Interviewer: The target is a PepSY domain-containing protein from Alphaproteobacteria.

Target sequence: MLRLATMLALVASPGLALLSPYYDSAEKITTILQDSAVAAALRQAPIGAVSNTDSFPDGADEWTVRTQDCDLVLRLNAVAPEGTGKITYSVEISTHCP

Starting nanobody, numbered sequentially: QVQLVESGGGLAKPGGSLRLSCVATGTIRRIYTMGWYRQAPGKDRELVAEIQILGTIRYADSVKGRFTISRDDAKNAVYLQMSDLKSEDTAVYYCNIKALLRDDTGGLLNEYWGQGTRVTVSS

This is the structural model for those sequences.
Amino acid sequence: MLRLATMLALVASPGLALLSPYYDSAEKITTILQDSAVAAALRQAPIGAVSNTDSFPDGADEWTVRTQDCDLVLRLNAVAPEGTGKITYSVEISTHCP
Amino acid sequence: QVQLVESGGGLAKPGGSLRLSCVATGTIRRIYTMGWYRQAPGKDRELVAEIQILGTIRYADSVKGRFTISRDDAKNAVYLQMSDLKSEDTAVYYCNIKALLRDDTGGLLNEYWGQGTRVTVSS
Repeated sequence: MLRLATMLALVASPGLALLSPYYDSAEKITTILQDSAVAAALRQAPIGAVSNTDSFPDGADEWTVRTQDCDLVLRLNAVAPEGTGKITYSVEISTHCP
Repeated sequence: QVQLVESGGGLAKPGGSLRLSCVATGTIRRIYTMGWYRQAPGKDRELVAEIQILGTIRYADSVKGRFTISRDDAKNAVYLQMSDLKSEDTAVYYCNIKALLRDDTGGLLNEYWGQGTRVTVSS
């Protein structure tokens, strides 16, 4: 079955192994701060904090971006590359700012 | 499933105080927003107060300085301390939460409402 070969290929992917935990977290934070939907949801207000507030069984992270008037909650999903390449992240906004 | 149990409503005189409580029970992974809304006869439901996941609070202008919202995450509870009550505070007060259930895998939060507790302020 091709599924075992797919699992071994995922284990052989060097994406997470290429970045230290410090730089991996920096990549996640950078993705969040550069996302245009996040900026729009926060109405471009000054950012007070960026926090990793939960982790999910499927490997996704929850992050919260705090401004003076809003705790914007979002989910950050790892996106495996097709073929060779590094893991990227996609942002899914969970709450809205009033 | 989630159930919200509200308490603390009733009759008060102008200038008096009441404390509303709401406890959420069920298969909750995380409560993101907890709040109180109210609806007076013939009016639309309006936000009274909400408290967000990192503690950011919003109040309706009409209650600022008189009402205080707080939450207790260990009990999945939200409270509304109402002081200096006025006749215009007379309404049915509804607890509201936005939460992720233990089995939810999507990005959208579920919204839950209590049945409401009546507050009457009259001389």

Designer: Every structure and every effect on binding here comes from computation, not experiment.

Interviewer: The first candidate is L54->F/G107->S/L109->N in the binder. Is predicted binding up, down or flat?

Designer: Down. Binder L54, in CDR2, rests against target T64, R66 and D71, while G107 and L109 in CDR3 only graze the area around target S94. The candidate has no reliable pose, and no single substitution can be blamed.

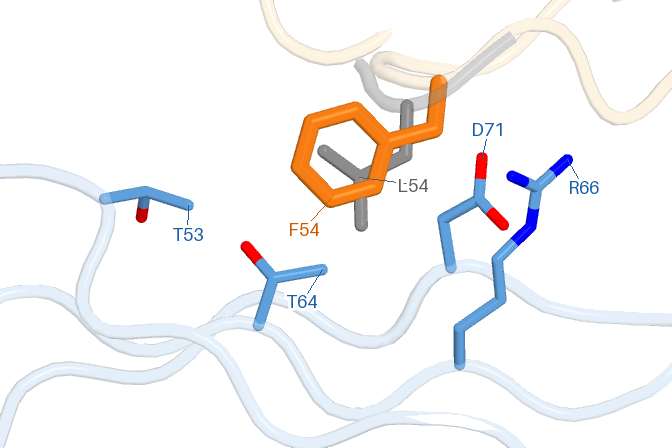
L54->F near target T53, T64, R66 and D71, with the old side chain gray, the new one orange and target residues blue. Only one of the repeated predictions is pictured each time, with dashes for its possible hydrogen bonds; only those that persist from model to model count as bonds in the text.

Interviewer: Does R58->E reduce the binder's predicted affinity?

Designer: Yes, sharply. R58 in CDR2 lies against target P98, and with glutamate the model finds no convincing complex. A negative charge may be unwelcome near the target's acidic D69 and D71.

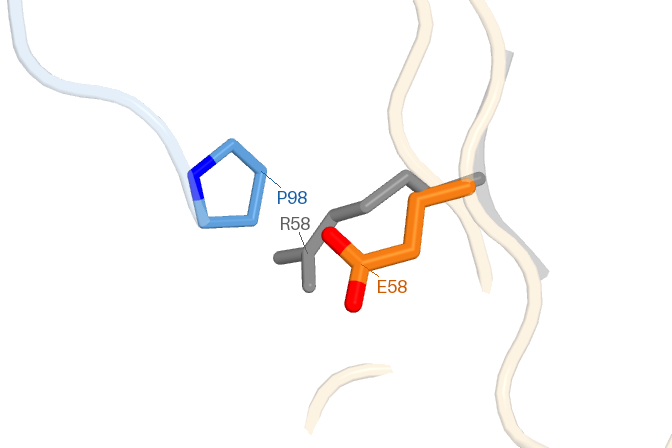
R58->E beside target P98.

Interviewer: How does T56->Y affect the computed favourability of binding?

Designer: It goes far down. T56 in CDR2 hydrogen-bonds to target R66 and D71 and touches D69. Tyrosine leaves the pose uncertain. It also has a hydroxyl, but carries it on a long ring, probably out of position for those bonds.

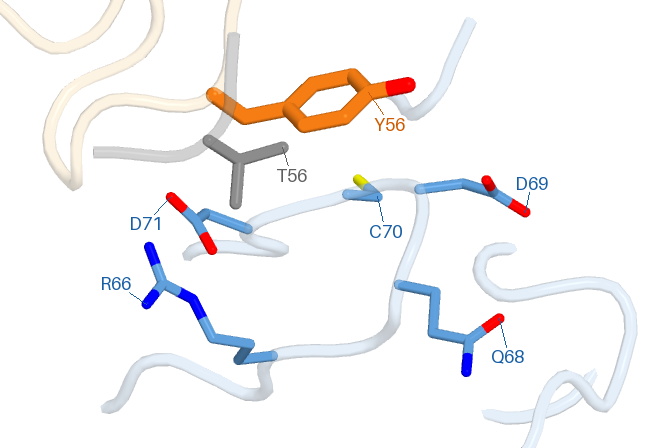
T56->Y among target R66, D69 and D71.

Interviewer: Describe the change in predicted affinity from Q52->M.

Designer: It holds about steady. Methionine keeps this CDR2 position against target C70 and D71 but loses glutamine's hydrogen bond to the D71 backbone. That bond seems dispensable when a side chain of similar length fills the space. The starting design remains the running best.

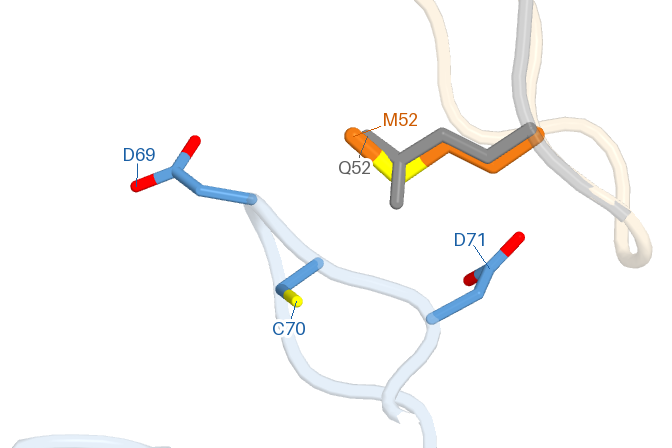
Q52->M beside target C70 and D71.

Interviewer: Up, down or flat: predicted binding after R29->L/L54->I/T56->S?

Designer: Far down, with no trustworthy pose. Leucine cannot make the salt bridge from R29, in CDR1, to target D54. The other substitutions reshape the CDR2 residues that meet target R66 and D71, so the cause could lie in either loop.

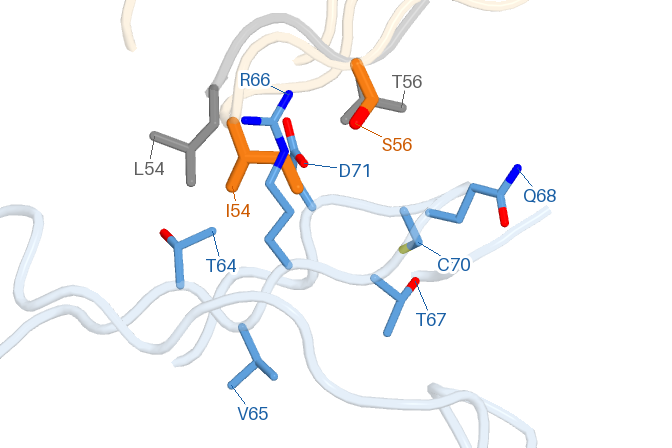
L54->I and T56->S, laid onto the earlier pose, near target T64, R66 and D71.

Interviewer: Does R29->S alone reduce predicted affinity?

Designer: Yes, greatly, and the binder can no longer be placed with confidence. Besides pairing with target D54, the arginine hydrogen-bonds to the S55 backbone and leans on F56. Serine presumably lacks both the charge and the reach.

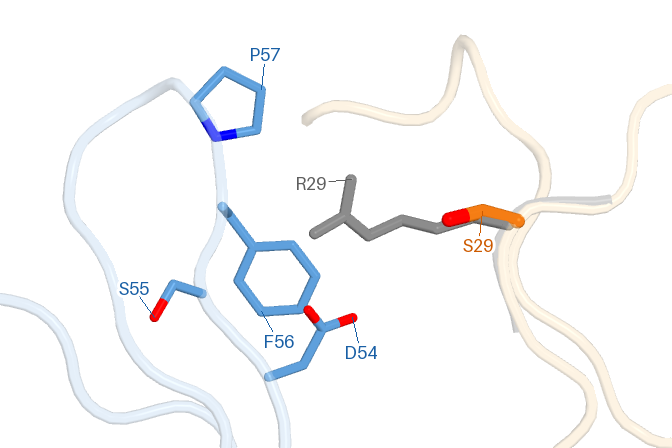
R29->S, laid onto the earlier pose, near target D54, S55 and F56.

Interviewer: What does L54->Y do to the modelled favourability of binding?

Designer: It drops steeply, and no dependable pose emerges. Leucine fits against target T64, R66 and D71 while its backbone bonds to the latter two. An aromatic ring may be too bulky there, which would also fit the earlier phenylalanine candidate.

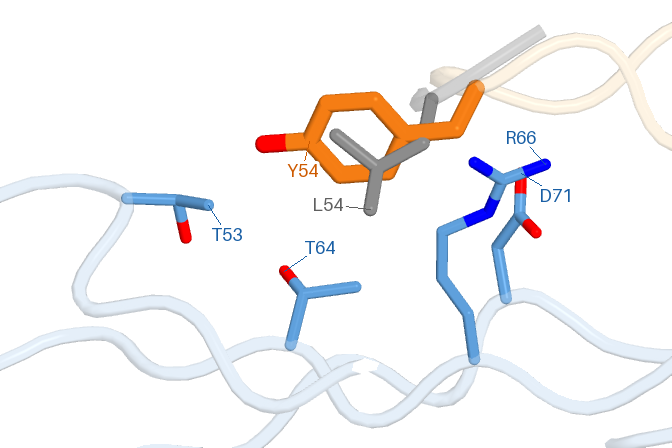
L54->Y near target T64, R66 and D71.

Interviewer: Describe the change in predicted affinity from G55->R/T56->V/T105->I.

Designer: It falls a long way, leaving the pose unresolved. Binder G55 bonds to target D71 through its backbone, and T105 in CDR3 merely brushes target R75. Arginine could strain the CDR2 turn, and valine lacks the hydroxyl of T56, but their effects cannot be separated.

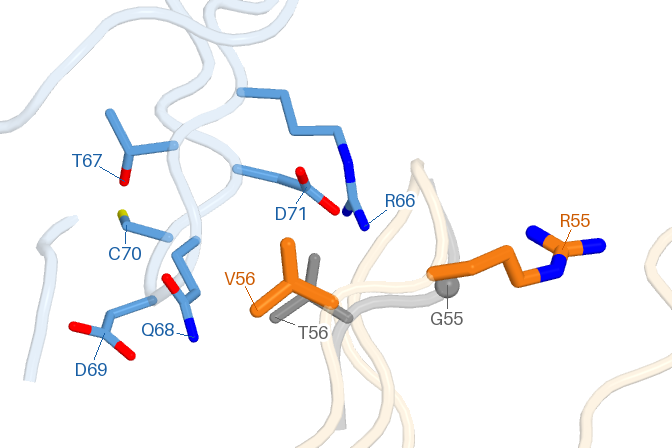
T56->V and G55->R near target R66, D69 and D71.

Interviewer: Is predicted binding up, down or flat after I53->V?

Designer: Essentially flat. I53 in CDR2 presses on target D71, whereas the smaller valine only skims T64, D71 and V73. The extra carbon apparently contributes little. The running best is unchanged.

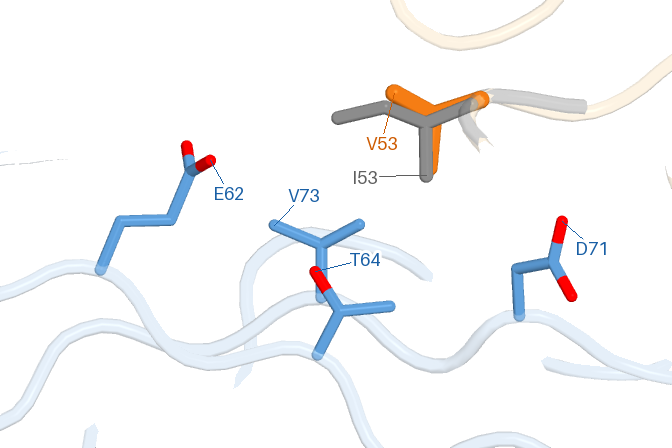
I53->V near target T64, D71 and V73.

Interviewer: Does R30->K reduce predicted affinity?

Designer: No, it raises it. Lysine keeps this CDR1 position's hydrogen bond to the target T53 backbone and adds salt bridges to D54 and E62. Its compact charged tip may fit between those acids better than arginine's broad one. This becomes the running best.

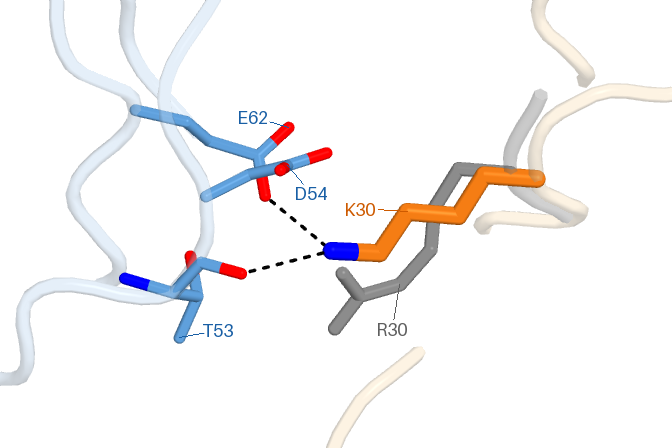
R30->K with target T53, D54 and E62.

Interviewer: How is the computed favourability of binding affected by L100->K?

Designer: It goes up. This CDR3 position trades a hydrophobic contact with target F56 for a salt bridge to E62, suggesting that the acidic patch has room for more positive charge. K100 joins K30 in the running best.

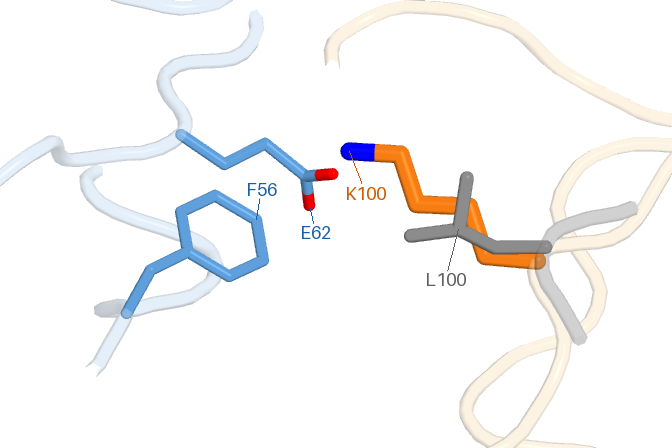
L100->K near target F56 and E62.

Interviewer: Describe the change in predicted affinity from L54->I alone.

Designer: It falls. Isoleucine keeps the same contacts with target T64, R66 and D71, and binder I53, T56 and L109 even gain some. The contacts don't explain the loss, though branching closer to the backbone may fit less comfortably.

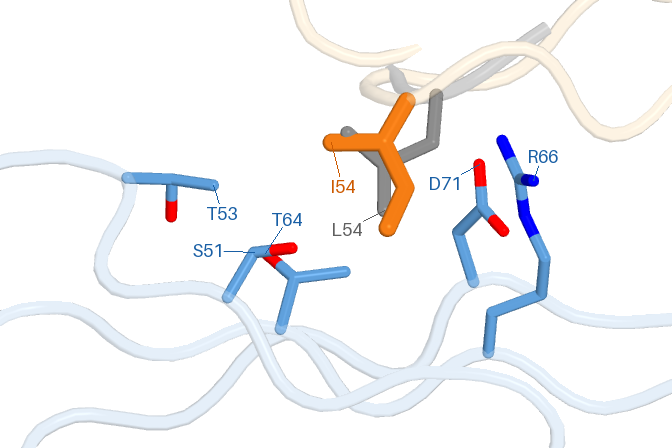
L54->I against target T64, R66 and D71.

Interviewer: Up, down or flat: predicted binding after K30->R/Y32->R/K100->R?

Designer: Down. Binder R30 loses lysine's hydrogen bond and salt bridges. In CDR1, R32 swaps tyrosine's hydrogen bond to target E62 for a salt bridge and still touches V73. R100 shifts from E62 to D54 and F56, while binder R29 slips off F56. No substitution is isolated here, but extra positive charge evidently isn't enough.

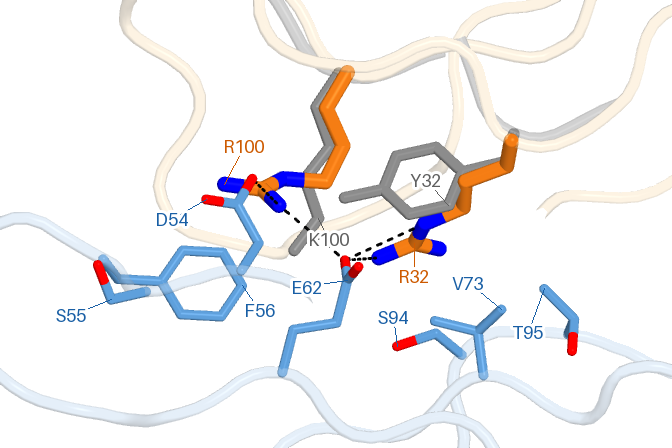
Y32->R and K100->R near target D54, F56, E62 and V73.

Interviewer: Does L109->W reduce predicted affinity?

Designer: Yes, it does. Tryptophan settles against target T95, which leucine only grazes, but binder G107 loses the backbone hydrogen bond it makes to target S94 in the running best. The large ring may nudge CDR3 out of place.

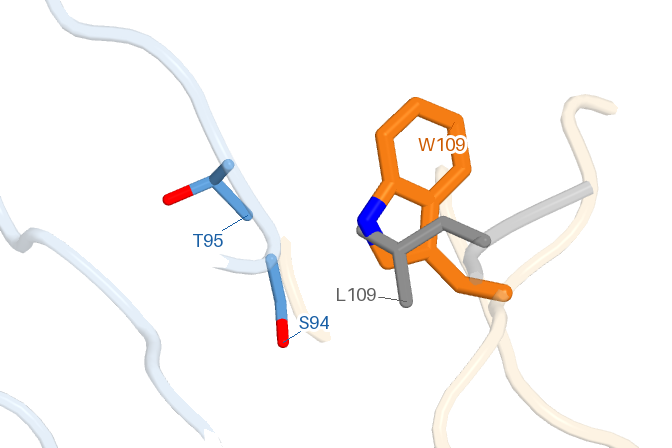
L109->W beside target S94 and T95.

Interviewer: What happens to the modelled favourability of binding with G107->L?

Designer: It goes up. The backbone bond to target S94 survives, and the new side chain lies against R75, E92 and S94, probably covering surface that glycine leaves bare. Binder T56 and L109 also gain contact with target C70 and T95, respectively. L107 is carried forward.

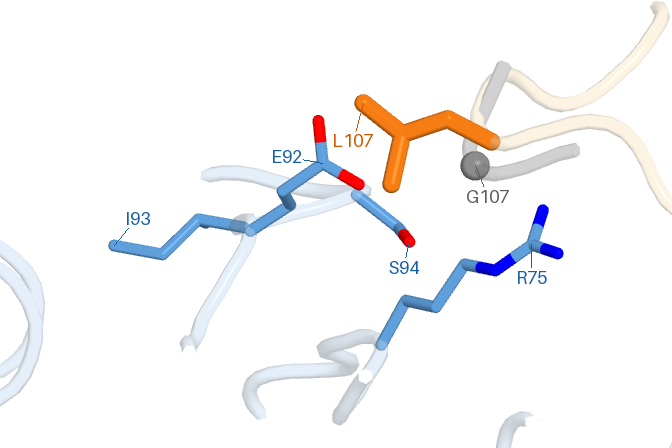
G107->L against target R75, E92 and S94.

Interviewer: Describe the change in predicted affinity from Q52->N.

Designer: It falls steeply, and no credible pose remains. Asparagine keeps the amide but is a carbon shorter. Since methionine is tolerated, reaching target C70 and D71 seems to matter more than having an amide.

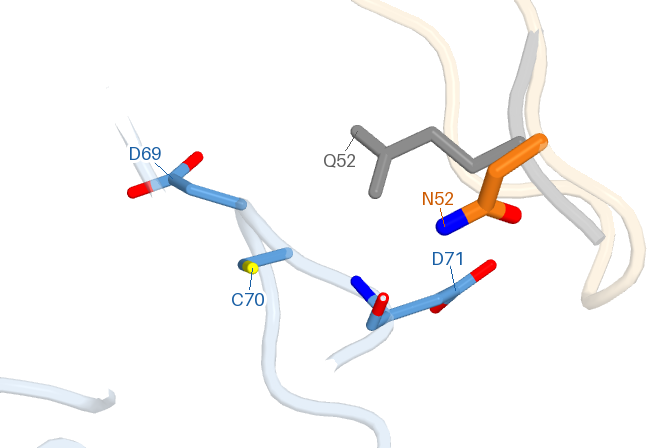
Q52->N, laid onto the earlier pose, near target C70 and D71.

Interviewer: Is predicted binding up, down or flat with T33->R?

Designer: About flat. T33 in CDR1 has no consistent contact with the target. Arginine reaches the target H96 backbone with a hydrogen bond, but the cost of ordering a long side chain may cancel the benefit. The running best keeps threonine.

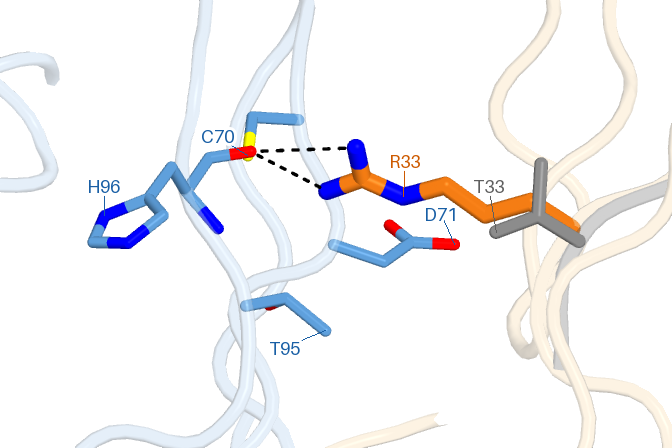
T33->R near target T95 and H96.

Interviewer: Does K30->H/Q52->E/L107->H reduce predicted affinity?

Designer: Yes, by a lot. Binder H30 loses the bond to target T53. E52 still bonds to the target D71 backbone but puts a negative charge beside that aspartate. H107 stays against target R75 and E92, with less contact at S94, and binder L109 leaves T95. Binder K100 regains a bridge to target E62, which had lapsed in the running best. Repulsion at D71 is plausible but not isolated.

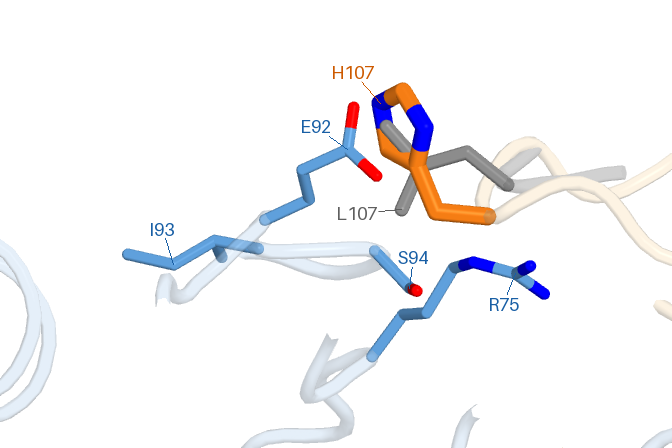
L107->H near target R75, E92 and S94.

Interviewer: How does T33->R/R58->W/K98->L affect the computed favourability of binding?

Designer: It goes up, and all three are kept. Binder W58 spans target D69 and P98, where arginine met only P98. R33 just brushes target H96, and L98 in CDR3, previously without steady contact, brushes T95. Binder E50 now meets target P98, and K100 bridges D54 and E62, although R29 loses S55 and F56 and K30 eases off D54. The broad tryptophan ring is a plausible contributor, but the gain belongs to the combination.

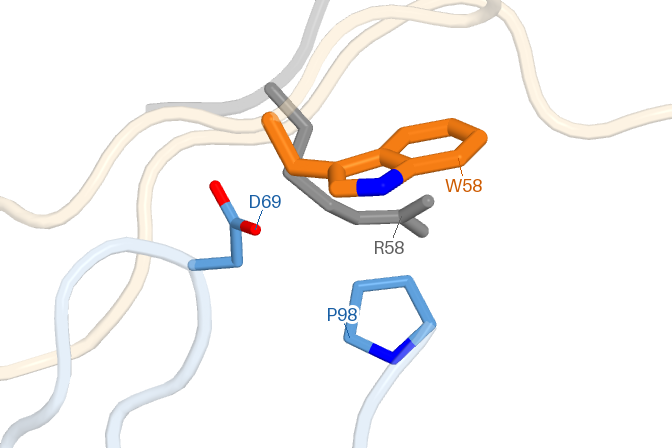
R58->W against target D69 and P98.

Interviewer: Which design is best overall?

Designer: That last candidate, which carries R30->K/T33->R/R58->W/K98->L/L100->K/G107->L. It is predicted to bind far better than the start, with a confidently modelled interface.

Final sequence: QVQLVESGGGLAKPGGSLRLSCVATGTIRKIYRMGWYRQAPGKDRELVAEIQILGTIWYADSVKGRFTISRDDAKNAVYLQMSDLKSEDTAVYYCNILAKLRDDTGLLLNEYWGQGTRVTVSS

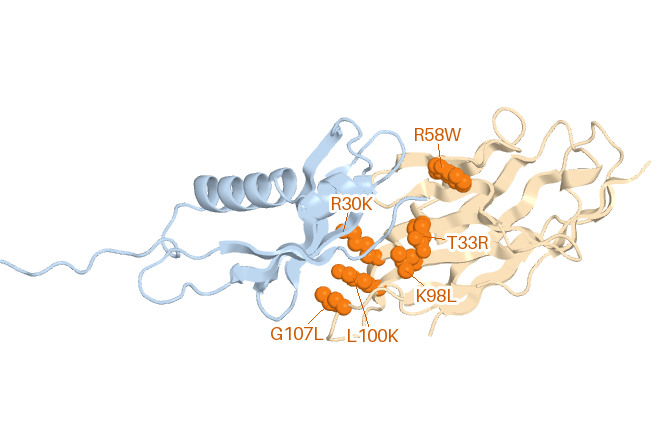
The final complex, with the target pale blue, the binder pale orange and side chains that differ from the start as orange spheres.

Interviewer: What does this target want from a binder?

Designer: The predictions favor a close-fitting CDR2 around target D71. The backbones of binder L54, G55 and T56 all bond to that residue, and T56 also bonds to target R66. Leucine at 54 and threonine at 56 are the preferred side chains, with glycine retained between them. Position 52 needs the reach of glutamine or methionine, while 53 accepts isoleucine or valine.

They also favor well-placed positive charge near target D54 and E62. Binder R29 pairs with D54 and K100 with both acids, while K30 bonds to the T53 backbone and Y32 meets E62 and V73. At the edges, the best design has W58 over target D69 and P98, and leucine at 107. That leucine lies against target F56 and P57 in the final model, so its exact partners are uncertain.

The predictions argue against aromatic rings at binder 54, 56 and 109, isoleucine at 54, shortening 29 or 52, glutamate at 58 and possibly 52, and crowding the acidic patch with arginines.